# Designing a minibinder against gamma-glutamylcyclotransferase

The target is gamma-glutamylcyclotransferase from Agaricales.

Target sequence: MESSSVERSRPMYFAYGSNLWLDQMRRRCPDSVLRGVGILRDWKWIITDRGYANIVPSPGDLVYGLVFDLSKSDEDTLDVYENVPIAYEKEYKAVEFGPLDTKSSSALEEVLIYIDHIRVTENKPKHEYIHRINRGIEDGIKHGVPESYFEKYFRSFIPADSANNAP

Starting binder: QRRAGRRFNRRRRIRLLIRQIEQYYRIYRRLARAGDRDDAILIARNIELLIRLLRRALADDDDDDDADR

Predicted complex (target, then binder):
């Protein structure tokens, strides 16, 4: 007799790539709950030569992310999508965390982040990834990530859908 | 003995890779049946990478001590 006993809270998950797209996140991680916005300072968002997002150390830069609670089942499934440990490795880092239900509160929270320590060279995104990131940008802005952040760090890699060559 | 240790570690790595591929394939099949095409493709790419690692482990000549060159 035990099943409802939860002894340790699981670290929240910091999403900075296509899991900013909440519809995708809900499909991948059905137990997940969006809790707020995080800022990881002295890191920079890039697209790597695999054509997907990564973050790399970069003094003076920052990465915004959406921060989620995950169930164990969610995290196990996410590890498959992230091809842990071959493609991405799990890291636990302190971020400045602003919960959705209070805008004035900011605290350091240790969060789960998936980082690729091997592929750190900038390149072009996979074509299908562009769509997913654009949906994630929309959701990030809706939930408090500044549009200027995406303008500064994302748009040199990720063209906007509606502004570009739509037939 | 050292060579025997390498063969044992290689076989263990092969078994782990096979189990991982089986796990990923179950997720892939579920996504494909649900019509989640973009994520099914992503998982298929992850499986492909695992298969390359498996091929390398199966073809790995590190336990090849046929040093007659």
């Amino acid at each position: 007799m035990e099943s409802s006993s939860v002894e340790r809270s699981r670290p929240m998950y910091f999403a900075y790539g296509s899991n900013l797209w909440l519809d995708q996140m809900r499909r991948r991680c059905p137990d997940s709950v969006l809790r707020g916005v995080g800022i990881l300072r002295d890191w920079k968002w890039i697209i790597t030569d695999r054509g997907y997002a990564n973050i790399v150390p970069s003094p003076g830069d920052l990465v915004y992310g959406l921060v989620f609670d995950l169930s164990k089942s969610d995290e196990d499934t996410l590890d498959v999508y992230e091809n842990v440990p071959i493609a991405y490795e799990k890291e636990y880092k302190a971020v400045e965390f602003g919960p959705l239900d209070t805008k004035s509160s900011s605290a350091l929270e240790e969060v789960l982040i998936y980082i690729d320590h091997i592929r750190v060279t900038e390149n072009k995104p996979k074509h299908e990834y562009i769509h997913r990131i654009n949906r994630g940008i929309e959701d990030g802005i809706k939930h408090g990530v500044p549009e200027s952040y995406f303008e500064k760090y994302f748009r040199s890699f990720i063209p906007a859908d509606s502004a570009n060559n739509a037939p | 003995q050292r060579r025997a240790g390498r063969r044992f570690n290689r076989r263990r790595r092969i078994r782990l890779l096979i189990r991982q591929i089986e796990q990923y394939y179950r997720i892939y099949r579920r996504l494909a049946r649900a019509g989640d095409r973009d994520d099914a493709i992503l998982i298929a790419r992850n499986i492909e990478l695992l298969i390359r690692l498996l091929r390398r482990a199966l073809a790995d000549d590190d336990d090849d001590d046929d040093a007659d060159r």

All structures and binding effects described here are computed predictions, and none has been measured.

## Round 1: D36N + L50T

What happens when binder D36, in the loop, becomes asparagine and L50, in helix 2, becomes threonine?

Prediction: Predicted affinity is far lower. In the starting design, D36 forms a salt bridge with target R27, and L50 rests against target I86. The changes remove a charge and some hydrophobic surface, but the variant cannot be placed reliably, and either could be responsible. The starting design remains the running best.

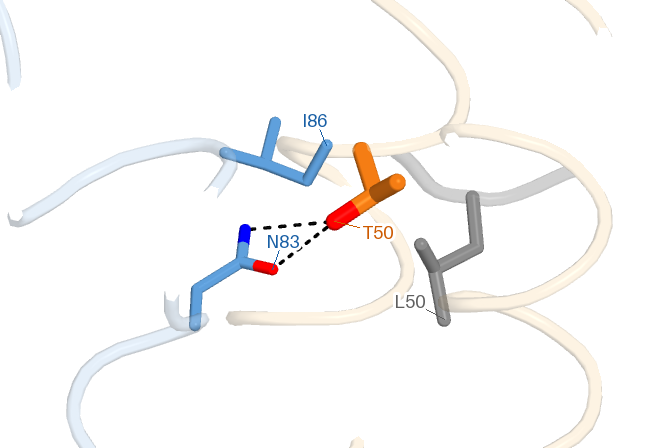
L50T beside target N83 and I86, with the old side chain gray, the new one orange and target residues blue. Dashes in these pictures mark polar contacts in a single prediction; the text follows the consensus of the predictions, so the two can differ.

## Round 2: D36E

What if binder D36 becomes glutamate, with the same charge on a longer side chain?

Prediction: This is expected to be a weaker binder. Its placement is uncertain, so the fate of the salt bridge to target R27 is unknown. Negative charge alone seems insufficient here; length or loop geometry may also matter.

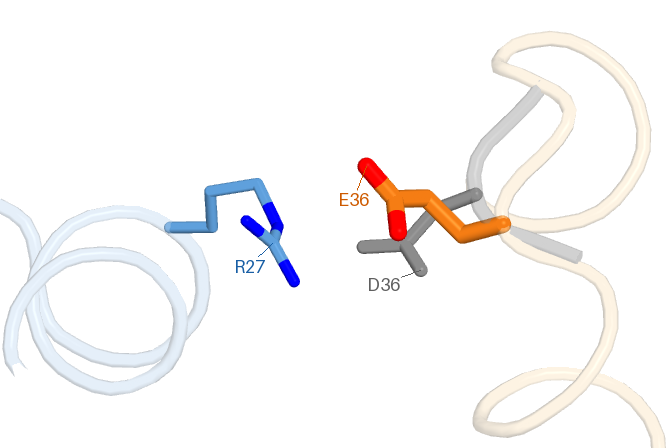
D36E beside target R27.

## Round 3: Q20K

How does lysine compare with glutamine at binder position 20, in helix 1?

Prediction: Predicted affinity is higher. Q20 only grazes target V84, whereas K20 donates a hydrogen bond to that residue's backbone. Lysine's longer reach plausibly brings a donor to this target loop. Q20K joins the running best.

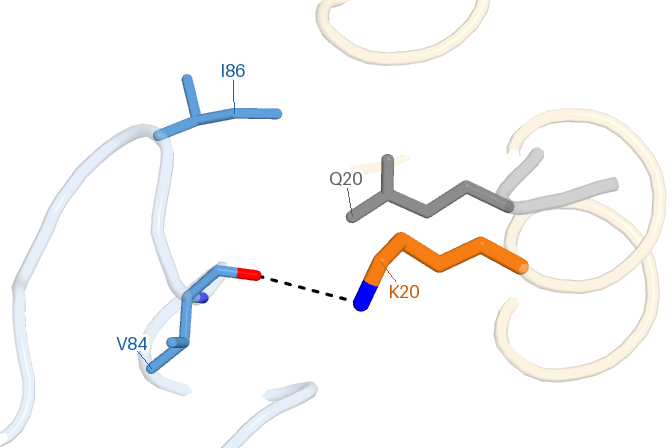
Q20K beside target V84 and I86.

## Round 4: Q23F + L50T

What follows from phenylalanine at binder position 23, in helix 1, together with threonine at 50?

Prediction: By the model, the variant is far less likely to bind. Q23 lies against target V80 and L50 against target I86, but no dependable arrangement emerges for their replacements. L50T has now appeared in two poor pairs, which raises suspicion without isolating it.

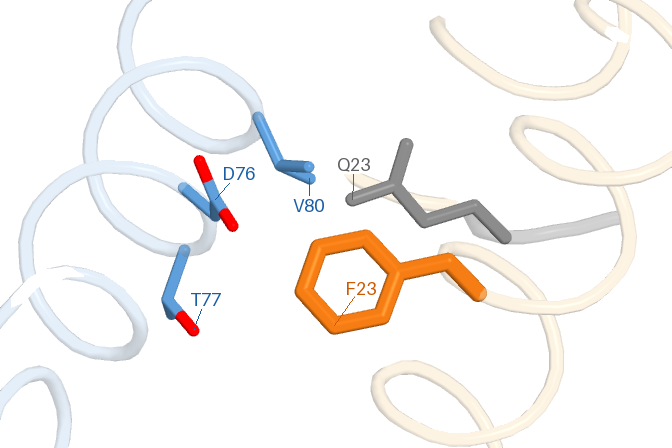
Q23F near target D76, T77 and V80.

## Round 5: L31Y

What does tyrosine do in place of binder L31, in helix 1?

Prediction: A much weaker binder is expected. L31 sits against the ring of target Y81. The model cannot settle on a pose for the variant, but a larger, more rigid side chain with a polar tip may fit this spot poorly.

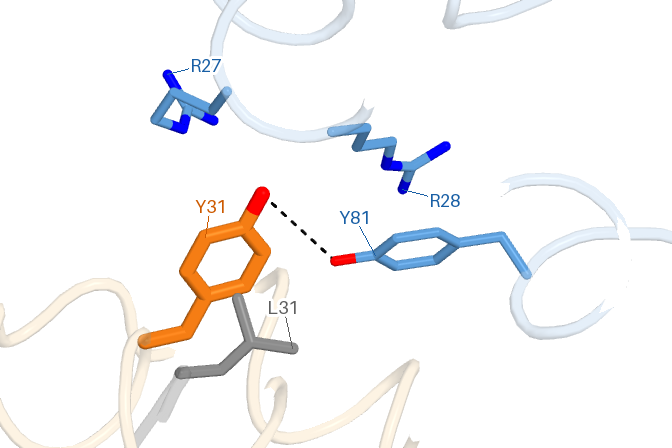
L31Y near target R27, R28 and Y81.

## Round 6: L50T + D65V

What if threonine at binder position 50 comes with valine at 65, farther along helix 2?

Prediction: Modelled affinity is much lower, and the pose is unreliable. D65 has no consistent target partner, while L50 meets target I86. Losing leucine is a plausible cause, although valine, a poor helix former, could also contribute.

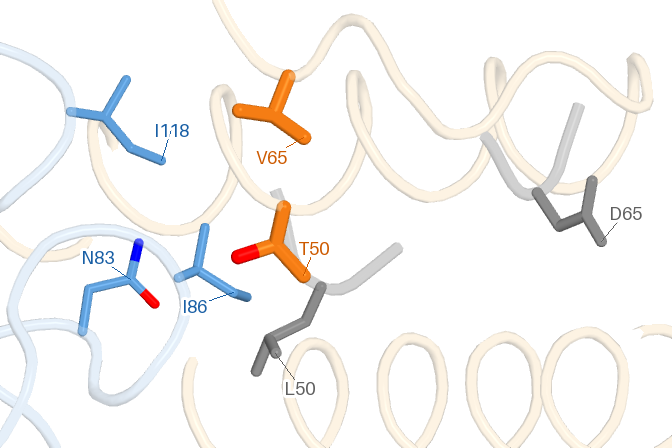
L50T + D65V with target N83, I86 and I118.

## Round 7: D38N

How does the design respond when binder D38, in helix 2, becomes neutral asparagine?

Prediction: It is less likely to bind, by the model. D38 only brushes target R132, and N38 cannot be located with confidence. The contacts explain little, though longer-range attraction to the arginine may be lost.

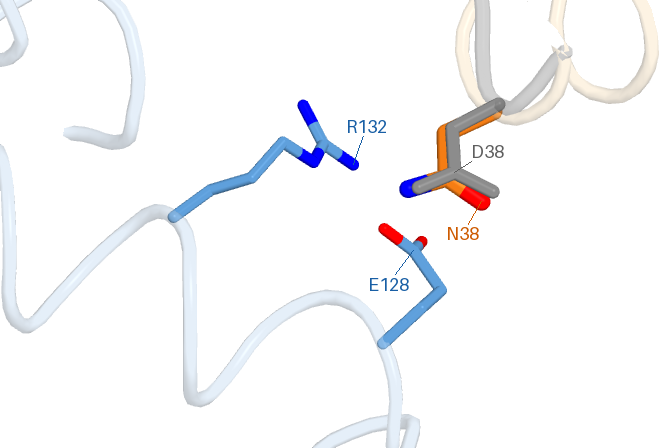
D38N near target E128 and R132.

## Round 8: D61E

What comes of exchanging binder D61, late in helix 2, for glutamate?

Prediction: Predicted affinity is essentially unchanged. Neither residue keeps in contact with the target, and the charge is conserved. The running best still carries only Q20K.

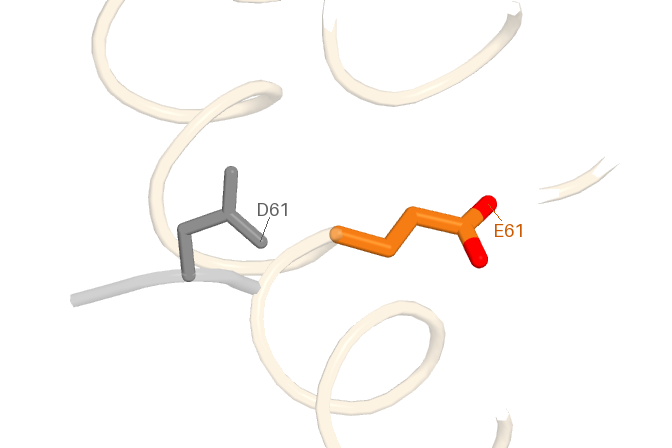
D61E, with the old binder laid onto the new pose and no target residue near enough to draw.

## Round 9: D36Y + L42F

What about two aromatic residues, tyrosine at binder loop position 36 and phenylalanine at 42 in helix 2?

Prediction: The pair is expected to make a far weaker binder, with no trustworthy pose. Tyrosine cannot reproduce the salt bridge from D36 to target R27, and phenylalanine adds bulk where L42 meets target Y81. Their effects cannot be separated.

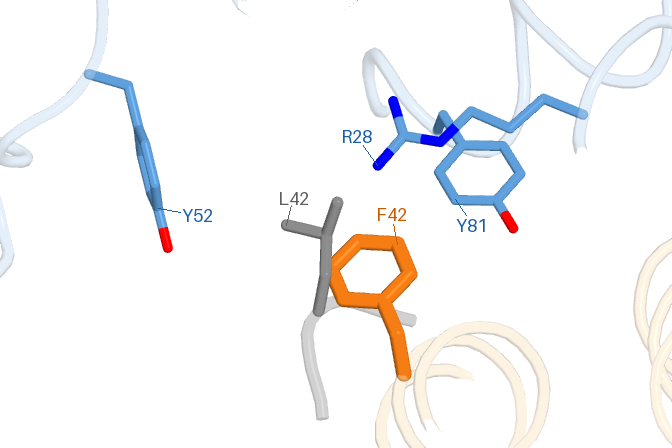
L42F among target R28, Y52 and Y81.

## Round 10: L49F

How does phenylalanine fare in place of binder L49, in helix 2?

Prediction: Computed affinity is lower. L49 makes only glancing contact with target N83, while F49 leans on target R50 and I86. The added contacts do not explain the decline, a reminder that touching more of the target need not improve a design.

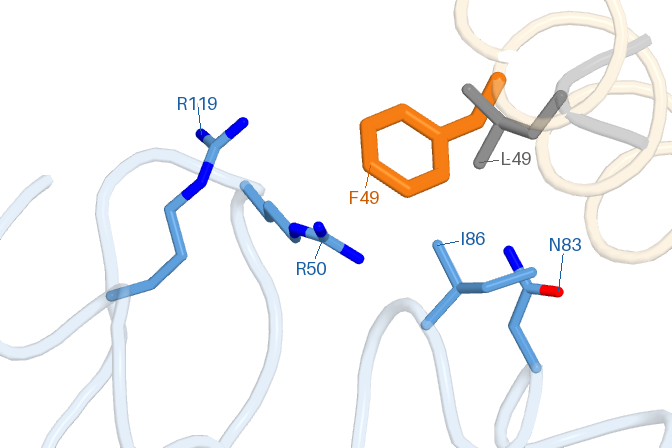
L49F near target R50, N83, I86 and R119.

## Round 11: N46I

What happens when polar N46, in the binder's helix 2, becomes hydrophobic isoleucine?

Prediction: The model finds binding far less likely. N46 hydrogen-bonds to the backbone of target V80 and Y81 and lies against target N83. The variant's pose is uncertain, but an isoleucine side chain cannot make those bonds, suggesting that they help anchor the helix.

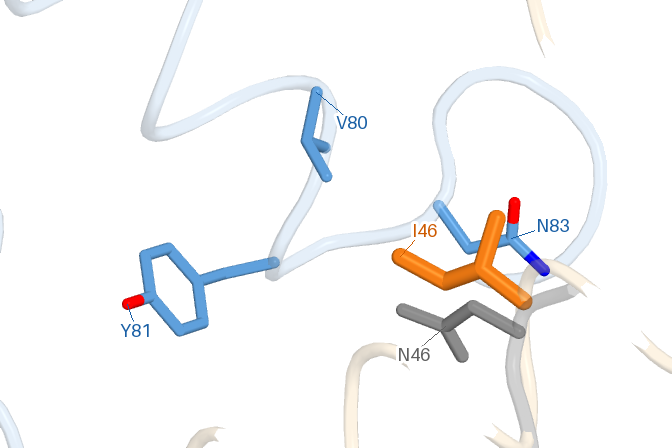
N46I, laid onto the earlier design's pose, with target V80, Y81 and N83.

## Round 12: D36N

What does asparagine at binder position 36 do on its own?

Prediction: Predicted affinity is far lower, and no clear pose emerges. Asparagine has nearly the shape of aspartate but lacks the charge for a salt bridge to target R27, so charge probably matters here. This change could have been enough to cause the result of round 1.

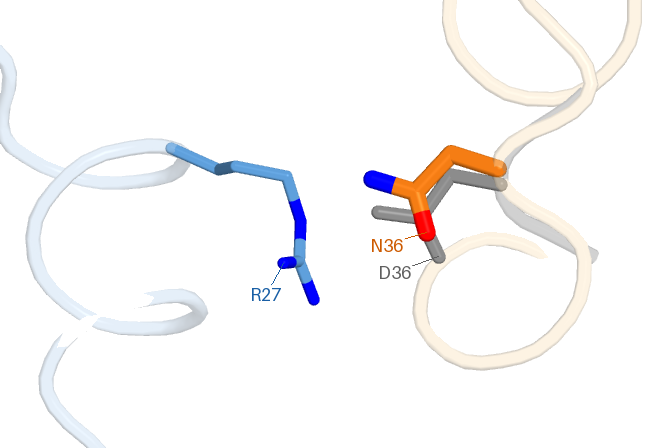
D36N beside target R27.

## Round 13: D38T

What if binder D38 becomes threonine?

Prediction: The result is expected to be a weaker binder. T38 presses against target R132, which D38 only skims, but neighboring binder D39 loses its salt bridge to that arginine. Both neutral replacements at 38 fall short, suggesting that negative charge helps here.

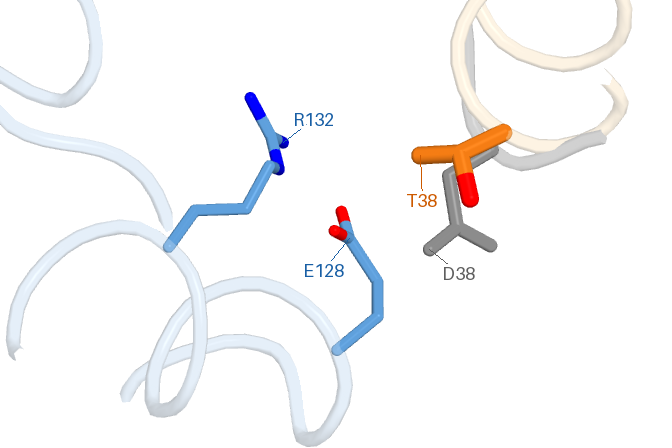
D38T near target E128 and R132.

## Round 14: D36N + L53V

How does asparagine at binder position 36 combine with valine at 53, in helix 2?

Prediction: Binding is much less likely, by the model. D36 pairs with target R27 and L53 touches target I86, while the variant's contacts are unresolved. D36N alone already causes a large drop, so we learn little about valine.

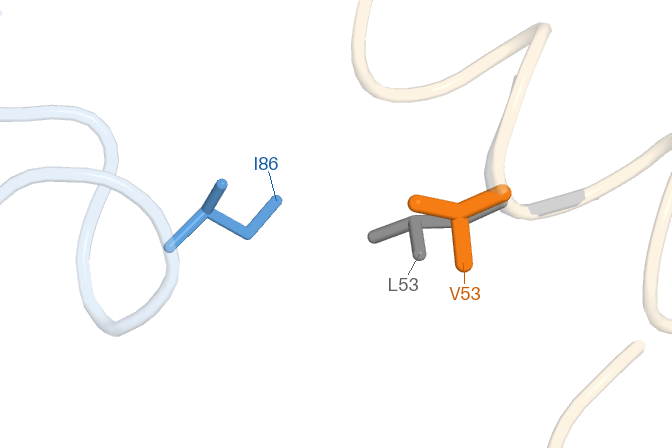
L53V, laid onto the earlier design's pose, beside target I86.

## Round 15: Y24E

What follows when aromatic Y24, in the binder's helix 1, becomes glutamate?

Prediction: Modelled affinity stays about level. Y24 touches target V80 and N83 and hydrogen-bonds to the latter. E24 keeps only the V80 contact, while binder L42 gains one with target Y52, perhaps compensating. The running best retains Y24.

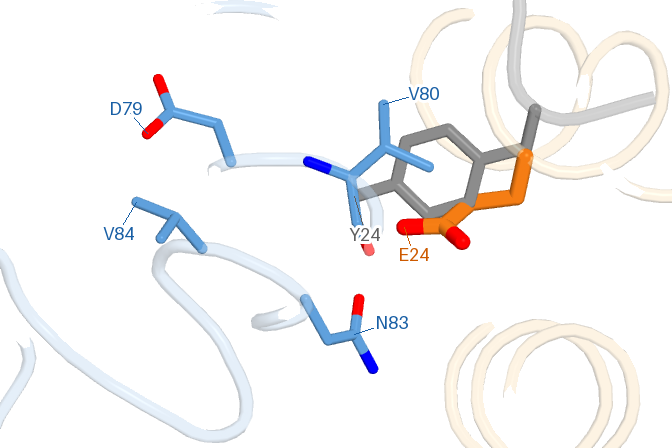
Y24E near target D79, V80, N83 and V84.

## Round 16: L42T + R45S

What do two small hydroxyl side chains do in helix 2, threonine at binder position 42 and serine at 45?

Prediction: A far stronger binder is expected. T42 preserves leucine's contact with target Y81 and adds hydrogen bonds to target R28 and R132. S45 hydrogen-bonds to target Y52, as R45 does, but also nestles against it and bonds to target R50. Small, neutral, polar groups plausibly suit this arginine-rich surface better than leucine and another arginine, though neither change can be credited alone.

Other contacts shift too. Binder Y24 gains a hydrogen bond to the backbone of target V80, which binder I27 no longer touches, and binder D38 settles against target R132. Binder D39 trades its salt bridge with R132 for one with target R27, and binder D36 loses its own. Both changes join Q20K in the running best.

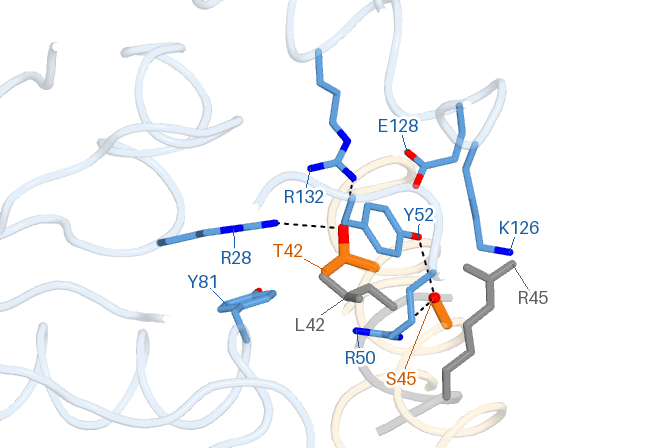
L42T + R45S among target R28, R50, Y52, Y81 and R132.

## Round 17: D39I

What if acidic D39, in the binder's helix 2, becomes isoleucine?

Prediction: Predicted affinity is much lower. D39 forms salt bridges with target R27 and R28 and touches target Y81. I39 touches the same residues but offers the arginines no countercharge, the likely problem. Binder D38 picks up a bridge to R27, yet leaves target R132; binder T42 loses its bond to R132, and binder L31 parts from Y81.

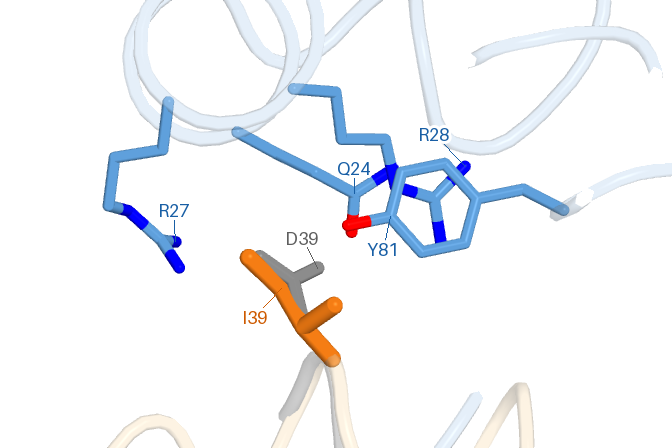
D39I near target Q24, R27, R28 and Y81.

## Round 18: L50T

What does threonine at binder position 50 do by itself?

Prediction: The design is less likely to bind, by the model. T50 keeps leucine's contact with target I86 and adds a hydrogen bond to target N83. However, binder N46 exchanges its bond to N83 for one to the backbone of target V80, and binder T42 loses its bond to target R132. Threonine may compete with N46 while covering I86 less well.

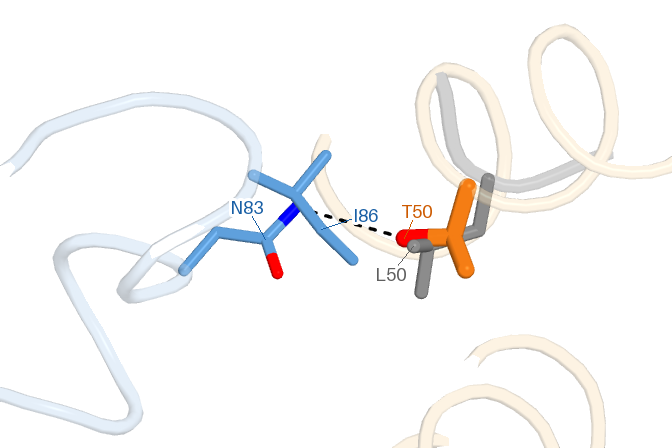
L50T beside target N83 and I86.

## What the target wants from a binder

The best design overall is Q20K + L42T + R45S, with a confidently modelled interface and far higher predicted affinity than the start.

Final binder: QRRAGRRFNRRRRIRLLIRKIEQYYRIYRRLARAGDRDDAITIASNIELLIRLLRRALADDDDDDDADR

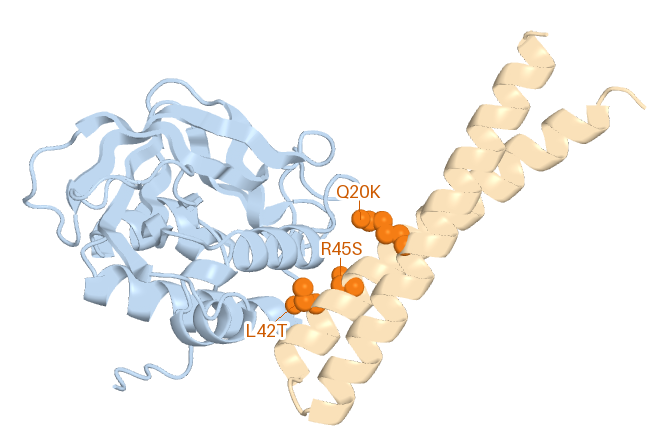
The final complex, with the target pale blue, the binder pale orange and side chains that differ from the start as orange spheres.

The predictions favor acidic and small polar side chains facing the target's arginines. Binder D39 pairs with target R27 and R28, D38 sits by target R132, and T42 and S45, tested only together, offer hydroxyls to target R28, R132, R50 and Y52. Aspartate is also preferred at binder position 36, although every test there precedes the loss of its salt bridge in round 16.

Along the target's stretch from V80 to I86, the predictions favor hydrogen bonds to the backbone, supplied by binder K20 and N46, flanked by leucines at 31 and 50 against target Y81 and I86. Binder positions 24 and 61 tolerate glutamate.

The predictions argue against neutralizing binder D36, D38 or D39, lengthening D36, making N46 hydrophobic, putting threonine at 50, or enlarging L31 or L49 to an aromatic ring.